# Nanobody substitutions against an Archaeoglobales nucleotidyltransferase domain

Target, a nucleotidyltransferase domain from Archaeoglobales: MIYQPALSETKRAAIDEFVRELMKRYGERVKRVILFGSVARGDIHSESDIDVLIIGSLTLDDVIGISYPILLKYGELISPHIMSEEHYSMLKSRNSGFIKSVEREGIVLV

Starting nanobody (numbered sequentially, not by an antibody scheme): DVQLVESGGGLVQPGGSLRLSCAASESRIGLYQMAWYRQGPGEQRELVAVILPNGTPFYADSVKGRFTISRDNAKNMVYLLMSNLRPEDTAVYYCNRVLSRPWGQGTQVTVSS

The predicted pose of the binder on its target:
């Protein structure tokens, strides 16, 4: 269950279904899933995308096969950001502002 | 000034077909996910179909197998081919970028005997 009291019912349902389907189809290739951006900060508008970082060995095509049906079902767009564990570690060692932001503000979903 | 103009609606009998067109006045809609929405009488606007820049389509369950979204990026056009139309498909149809504003005037589709 996601703890973010500002989440709308449709955003909560979309995120829950996304994580469930992602882990069902590709669980062995997923290391971590982190909600970030405005949704993670609680600065949520009805038109806000749902930004997720996926650390694992997946392609964008793998993930859009889940996210676009969710858009059609709930009207909520999950915007996936995918990187390997190695790439994540490299960005962290270089003090990436993005990685710092995700680690400070993100909500771990997986 | 980007303007999306929907056309091709009309009155059609159940089981009939229509092709809707969406014309953009500016170039480069080829860079965006494009969508058809519809709003029936007394209903909220709902998403019907999405097409990605590379042509990959996605459909709402209510129209899957009957509607085909397509695009011609060189002509800055998006299309919705509607087949086996039913009275429940009666609505004003709108074209837009996914989750974007403002809306155009739309094109009326009426399915009736």
């Amino acid at each position: 269950m996601i703890y973010q009291p500002a989440l709308s019912e449709t955003k909560r349902a979309a995120i829950d279904e996304f994580v469930r389907e992602l882990m069902k189809r590709y669980g062995e290739r997923v290391k971590r899933v982190i909600l970030f951006g405005s949704v993670a900060r609680g600065d949520i508008h009805s038109e806000s995308d749902i930004d997720v970082l996926i650390i694992g060995s997946l392609t964008l095509d793998d993930v859009i096969g889940i996210s676009y049906p969710i858009l059609l079902k709930y009207g909520e767009l999950i915007s996936p950001h995918i990187m390997s564990e190695e790439h994540y570690s490299m960005l962290k060692s270089r003090n990436s502002g993005f990685i710092k932001s995700v680690e400070r503000e993100g909500i771990v979903l997986v | 000034d980007v303007q999306l103009v929907e056309s091709g609606g009309g009155l059609v009998q159940p089981g009939g077909s229509l092709r809707l067109s969406c014309a953009a006045s500016e170039s480069r809609i080829g860079l965006y996910q494009m969508a058809w929405y519809r709003q029936g009488p007394g209903e909220q606007r709902e998403l019907v179909a999405v097409i990605l820049p590379n042509g990959t389509p996605f459909y709402a369950d209510s129209v899957k197998g009957r509607f085909t979204i397509s695009r011609d990026n060189a002509k800055n056009m998006v299309y919705l081919l509607m087949s086996n139309l039913r009275p429940e498909d009666t609505a004003v149809y709108y074209c837009n970028r996914v989750l974007s504003r403002p809306w155009g005037q739309g094109t009326q589709v009426t399915v009736s005997s």

No binding measurements enter this account; every structure and outcome is a prediction.

## Round 1: R101F

Binder R101, in CDR3, only grazed target E47. Its replacement by phenylalanine was predicted to worsen binding sharply. The variant could not be placed reliably on the target, perhaps because an aromatic ring offered the nearby acid no charge to pair with. The starting design remained the template.

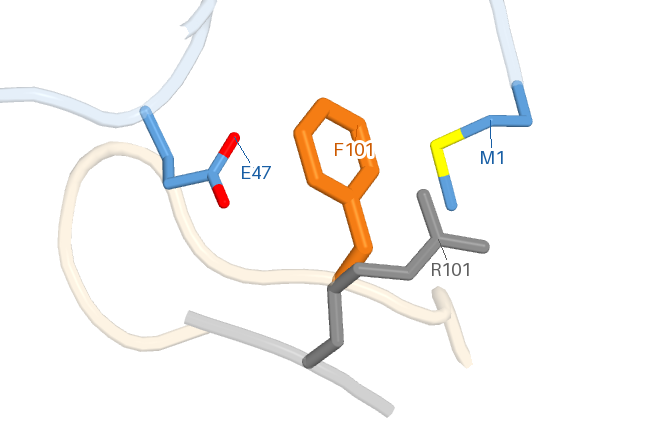
R101F beside target M1 and E47, with the old side chain gray, the new one orange and target residues blue. Here and below, any dashes link polar atoms that lie close in one sampled model; a bond that most other predictions lack is treated as absent in the text.

## Round 2: F58L and L99S

In the binder, CDR2 residue F58 rested against target Y68, P69 and L72, while CDR3 residue L99 brushed target D49, L71, G75 and L77. The two substitutions seemed to leave predicted affinity much lower. No dependable complex emerged, and the pair was dropped. Both removed nonpolar bulk, but F58 had more contact to lose.

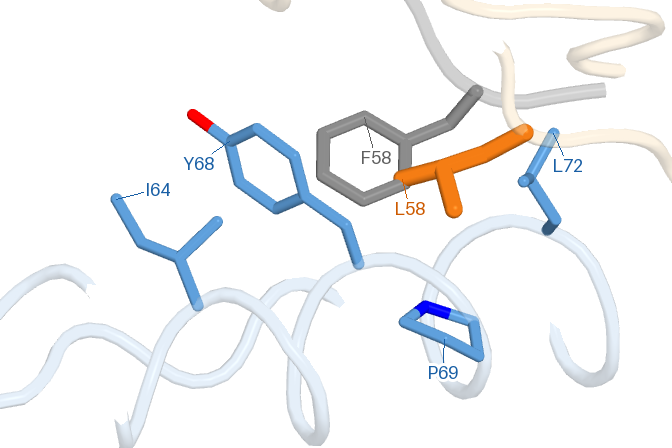
F58L with target I64, Y68, P69 and L72.

## Round 3: L52Y, F58V and Y59N

All three sites lay in the binder's CDR2: L52 leaned on target Y68, F58 covered target Y68, P69 and L72, and Y59 skimmed target L72. With these substitutions, modelled binding appeared greatly diminished. The binding geometry became uncertain, possibly because the reshaped loop no longer matched the target helix bearing those residues. None was kept.

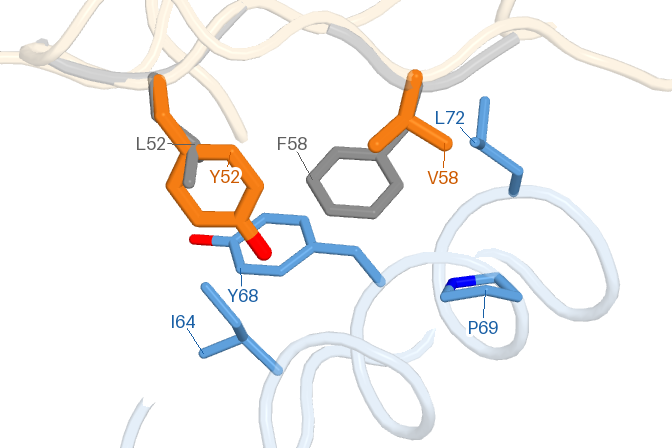
F58V and L52Y, laid onto the template's pose, with target I64, Y68, P69 and L72.

## Round 4: L52V and F58V

Binder L52 and F58 shared target Y68, and F58 also reached target P69 and L72. Shortening both to valine amounted to a large predicted setback. The model settled on no clear arrangement. Valine preserved hydrophobicity but probably lacked the reach to cover the helix, and the template stood.

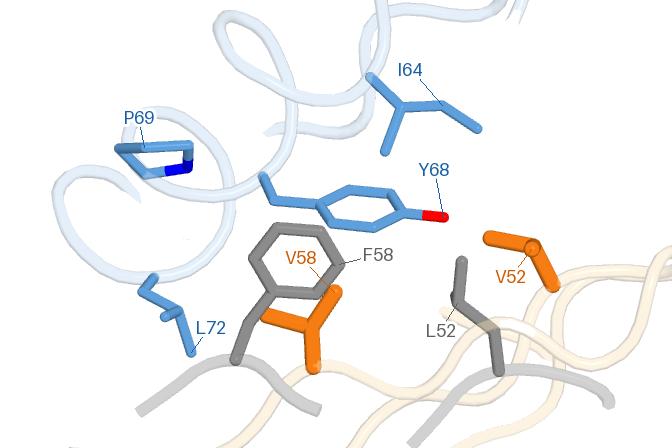
F58V and L52V with target I64, Y68, P69 and L72.

## Round 5: L99K

Binder L99 made only glancing contact with target D49, L71, G75 and L77. For L99K, computed binding was higher. The lysine formed a salt bridge with target D49 and a hydrogen bond to the backbone of target S48, while binder R101 gained a salt bridge with target E47. A long, positive side chain apparently suited this acidic loop better than leucine had. This variant became the template.

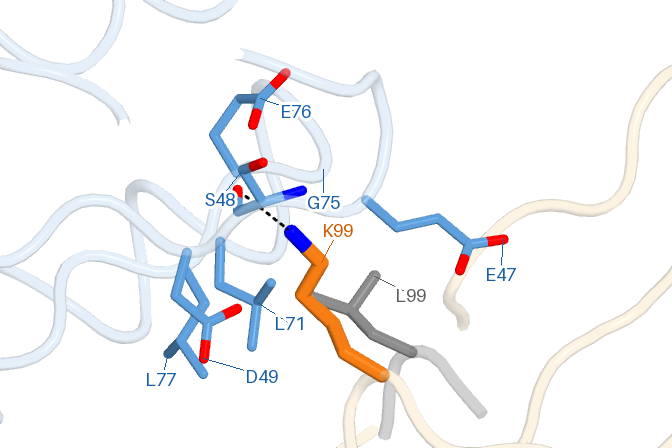
L99K with target E47, S48, D49, L71 and L77.

## Round 6: Q33M and F58M

Binder Q33, in CDR1, lay against target Y68 and hydrogen-bonded to it, and binder F58 now contacted target Y68 and P69. With methionine at both sites, predicted binding worsened severely. No trustworthy pose was found. Losing a polar partner and a rigid ring around the same tyrosine could each have contributed, and both substitutions were discarded.

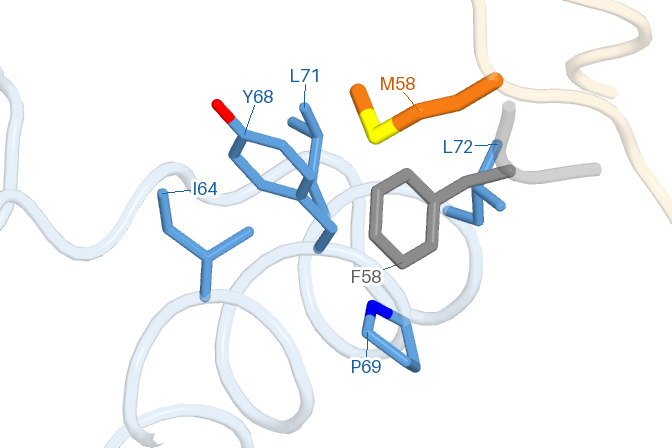
F58M with target I64, Y68, P69, L71 and L72.

## Round 7: F58L

Binder F58, seated on target Y68 and P69, was changed alone. Leucine appeared to leave expected affinity far lower. The complex was again poorly defined, so this substitution was damaging even without L99S. A broad, flat ring probably fitted the tyrosine and proline in a way that a branched aliphatic group could not. The template kept F58.

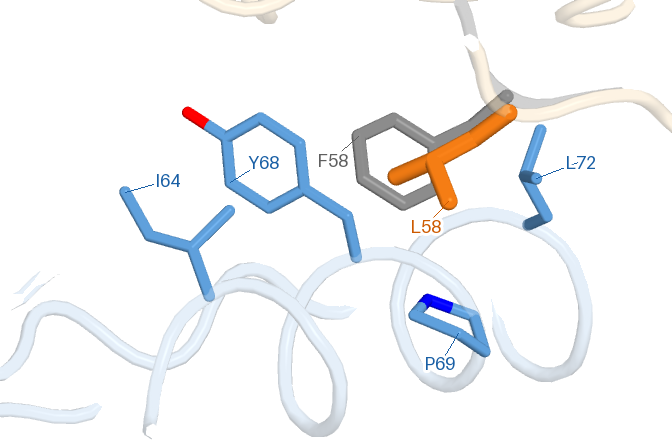
F58L with target I64, Y68, P69 and L72.

## Round 8: Q33R and V98L

Binder Q33 hydrogen-bonded to and rested on target Y68, while V98 in the binder's CDR3 just reached target L71. In the presence of Q33R and V98L, predicted binding was enhanced. R33 retained a hydrogen bond to the tyrosine, and L98 sat firmly against target L71. Leucine's extra length plausibly closed a hydrophobic gap, although this round could not divide the credit. Both entered the template.

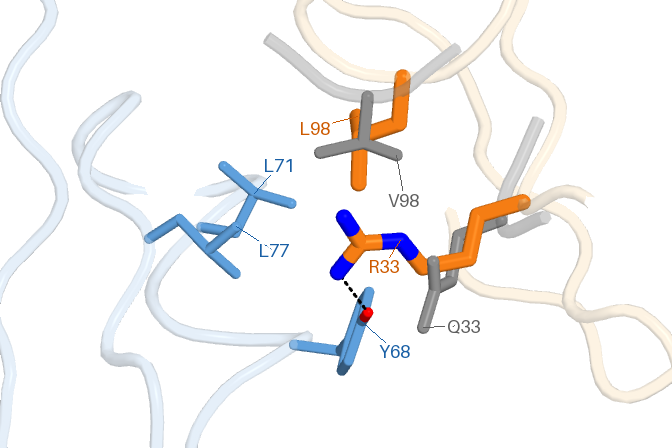
Q33R and V98L with target Y68, L71 and L77.

## Round 9: V50F and F58T

In the binder's CDR2, V50 touched target Y68, and F58 spanned target Y68, P69 and L72. The predicted result of V50F with F58T was a major setback. The variant had no convincing placement. A ring at position 50 evidently did not make up for the one lost at 58, and may itself have crowded the tyrosine. Neither was retained.

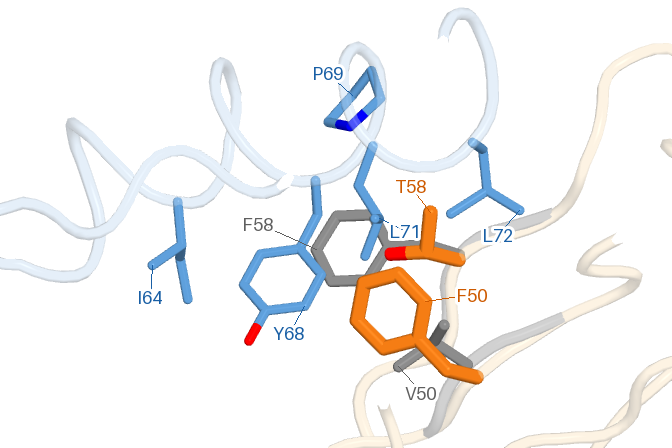
F58T and V50F, laid onto the template's pose, with target I64, Y68, P69, L71 and L72.

## Round 10: L31N, L98V and S100G

Binder L98 lay against target L71, whereas binder L31 (CDR1) and S100 (CDR3) had no persistent target contact. For this combination, modelled binding was much lower. N31 and G100 stayed clear of the target, and V98 only grazed target L71. Binder K99 lost a contact it had been making with target L77, though binder F58 picked up target I64. Looser CDR3 packing was a likely contributor, and the template was unchanged.

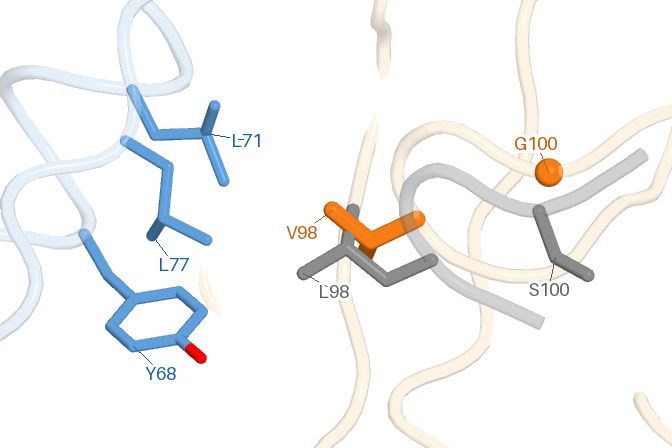
L98V and S100G with target Y68, L71 and L77.

## Round 11: S100G

Binder S100 had no lasting contact with the target. With S100G alone, predicted binding held at about the same level. Glycine made no contact either, suggesting that the serine side chain was dispensable and that the previous loss involved L31N, L98V or the combination. The template retained S100.

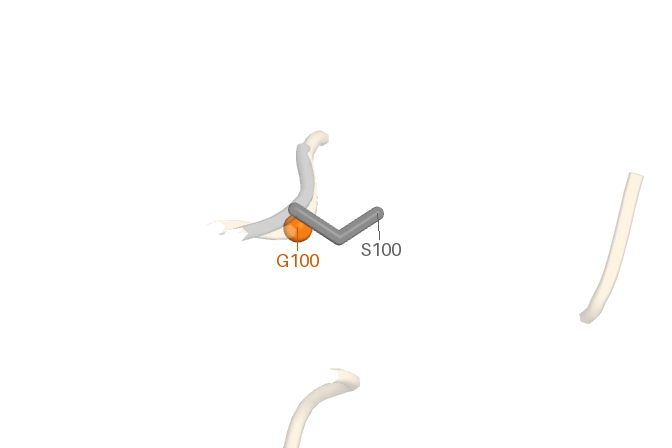
S100G, with no target residue close enough to be drawn.

## Round 12: R33K and L98V

Binder R33 hydrogen-bonded to target Y68, and binder L98 contacted target L71. Together, R33K and L98V seemed to leave computed affinity far lower. K33 lay against the tyrosine without the hydrogen bond, while V98 still met target L71. Binder K99 left target L77 and gained a salt bridge with target E76, but also approached the like charge of target K11. The missing bond and this repulsion may both have mattered. The pair was set aside.

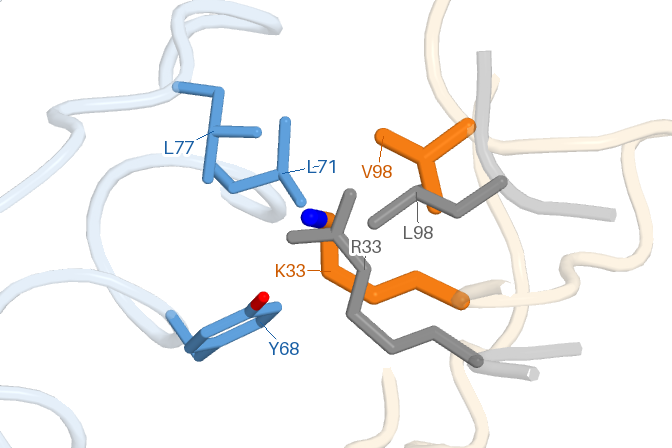
R33K and L98V with target Y68, L71 and L77.

## Round 13: L52M, F58M and R101Q

Binder L52 contacted target Y68, binder F58 covered target Y68, P69 and L72, and binder R101 formed a salt bridge with target E47. With all three replaced, predicted binding appeared heavily diminished. No reliable pose remained. The variant gave up both the aromatic ring and a charge pair, so the role of L52M could not be judged. The template stayed as it was.

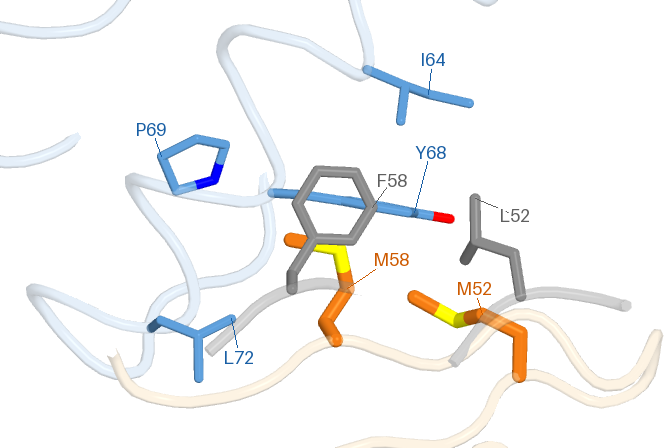
F58M and L52M with target I64, Y68, P69 and L72.

## Round 14: V50A

Binder V50 sat against target Y68. In summary, V50A was a large predicted setback. The model could no longer position the binder with any certainty. Removing two methyl groups probably left a cavity beside the tyrosine, and V50 was kept.

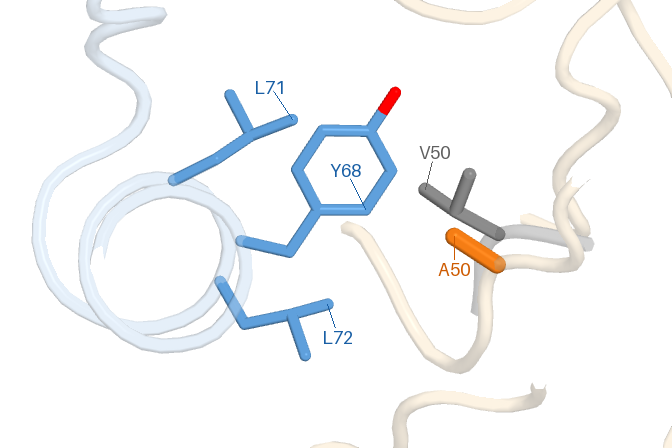
V50A with target Y68, L71 and L72.

## Round 15: R33W, L52S and Y59H

Binder R33 hydrogen-bonded to target Y68, binder L52 leaned on the same residue, and binder Y59 brushed target L72. For these substitutions, expected binding was far lower. The complex was left unresolved. Bulky tryptophan and small, polar serine may have spoiled the fit around the tyrosine, but no single cause was isolated. None was carried forward.

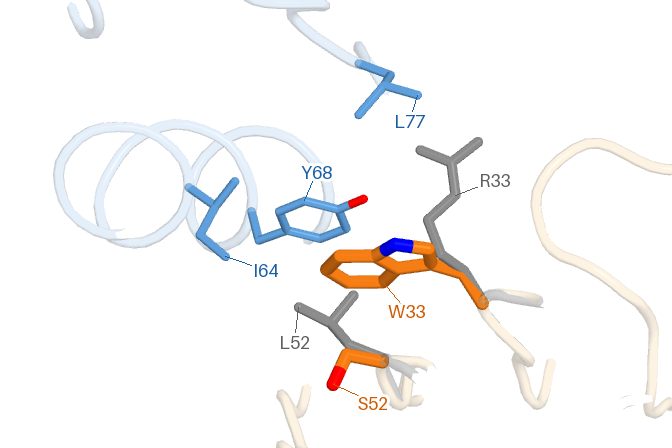
R33W and L52S, laid onto the template's pose, with target I64, Y68 and L77.

## Round 16: I29L, N54S and T56R

Binder I29 (CDR1), N54 and T56 (both CDR2) all lacked sustained target contact. With I29L, N54S and T56R, predicted binding improved. L29 and S54 remained uninvolved, but R56 hydrogen-bonded to the backbone of target D61. Binder L52 and F58 gained contact with target I64, and binder L98 with target Y68. Arginine's reach may have extended the interface along the helix, though it was not tested alone. All three joined the template.

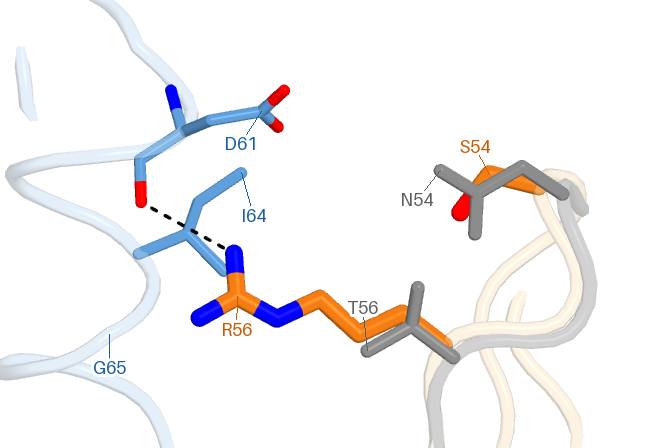
T56R and N54S with target D61, I64 and G65.

## Round 17: R33Q and R56I

Binder R33 hydrogen-bonded to target Y68, and binder R56 to the backbone of target D61. R33Q with R56I appeared to leave modelled affinity lower. Q33 preserved the bond to the tyrosine, whereas I56 made no lasting contact, and binder L52 and F58 both lost target I64. This pointed toward position 56, without excluding a cost at 33. Both arginines stayed in the template.

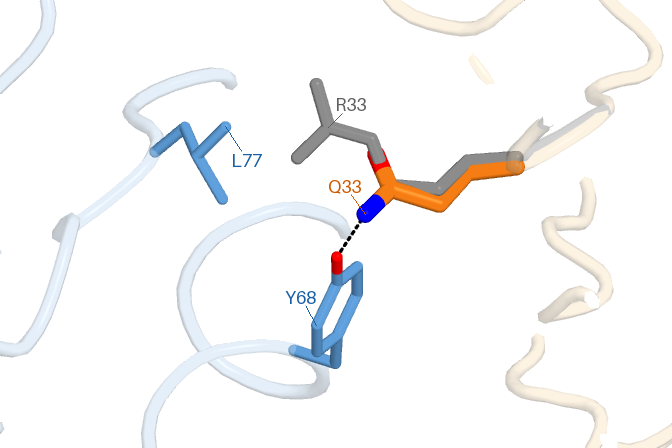
R33Q with target Y68 and L77.

## Round 18: L98V

Binder L98 lay against target Y68 and L71. In the presence of L98V alone, computed binding was diminished. Valine lost the tyrosine and only skimmed target L71, and new contacts of binder R33 with target Y68 and binder V50 with target L72 did not compensate. Leucine's length therefore seemed useful in its own right, consistent with rounds 8, 10 and 12. L98 was retained.

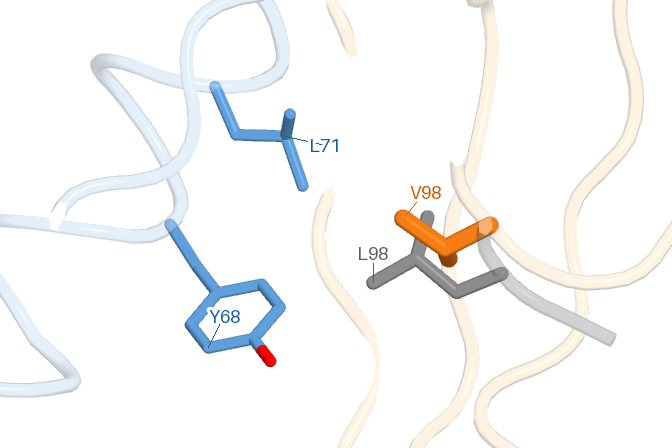
L98V with target Y68 and L71.

## What the predictions favored

The best design was the template from round 16, carrying I29L, Q33R, N54S, T56R, V98L and L99K. It was predicted to bind far better than the start, with a confidently modelled interface.

Final sequence: DVQLVESGGGLVQPGGSLRLSCAASESRLGLYRMAWYRQGPGEQRELVAVILPSGRPFYADSVKGRFTISRDNAKNMVYLLMSNLRPEDTAVYYCNRLKSRPWGQGTQVTVSS

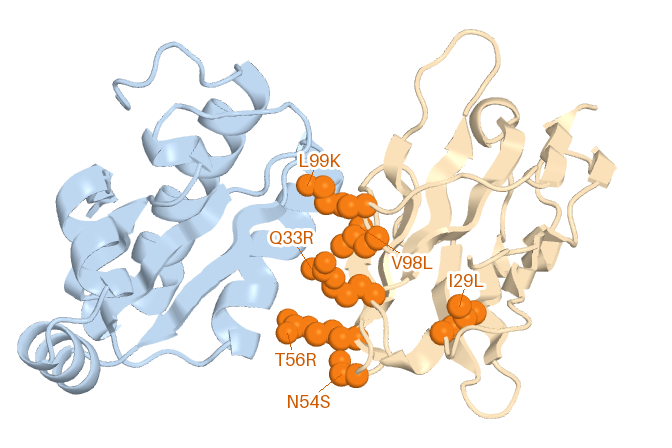
The whole final complex, with the target pale blue, the binder pale orange and side chains that differ from the start as orange spheres.

The predictions favored close hydrophobic coverage of the target helix around Y68. Binder V50, L52, F58 and L98 all met that tyrosine; L52 and F58 also reached target I64, F58 met target P69, and L98 met target L71. Binder framework residue L47, never varied, covered target L71 and L72. Single substitutions supported an aromatic ring at binder position 58, valine over alanine at 50, and leucine over valine at 98. L52 was changed only alongside other residues, so its requirements remained less certain.

Around this core, the models favored long side chains able to donate hydrogen bonds. Binder R33 bonded to target Y68, as glutamine also could, and binder R56 reached the backbone of target D61. At the acidic loop, binder K99 paired with target D49, bonded to the backbone of target E47 in the final model, and lay against target L77.

The predictions argued against removing the ring at binder position 58, shrinking 50 or 98, or placing phenylalanine at 101 beside the acidic loop. With less certainty, they also disfavored giving up the hydrogen bonds made by binder positions 33 and 56.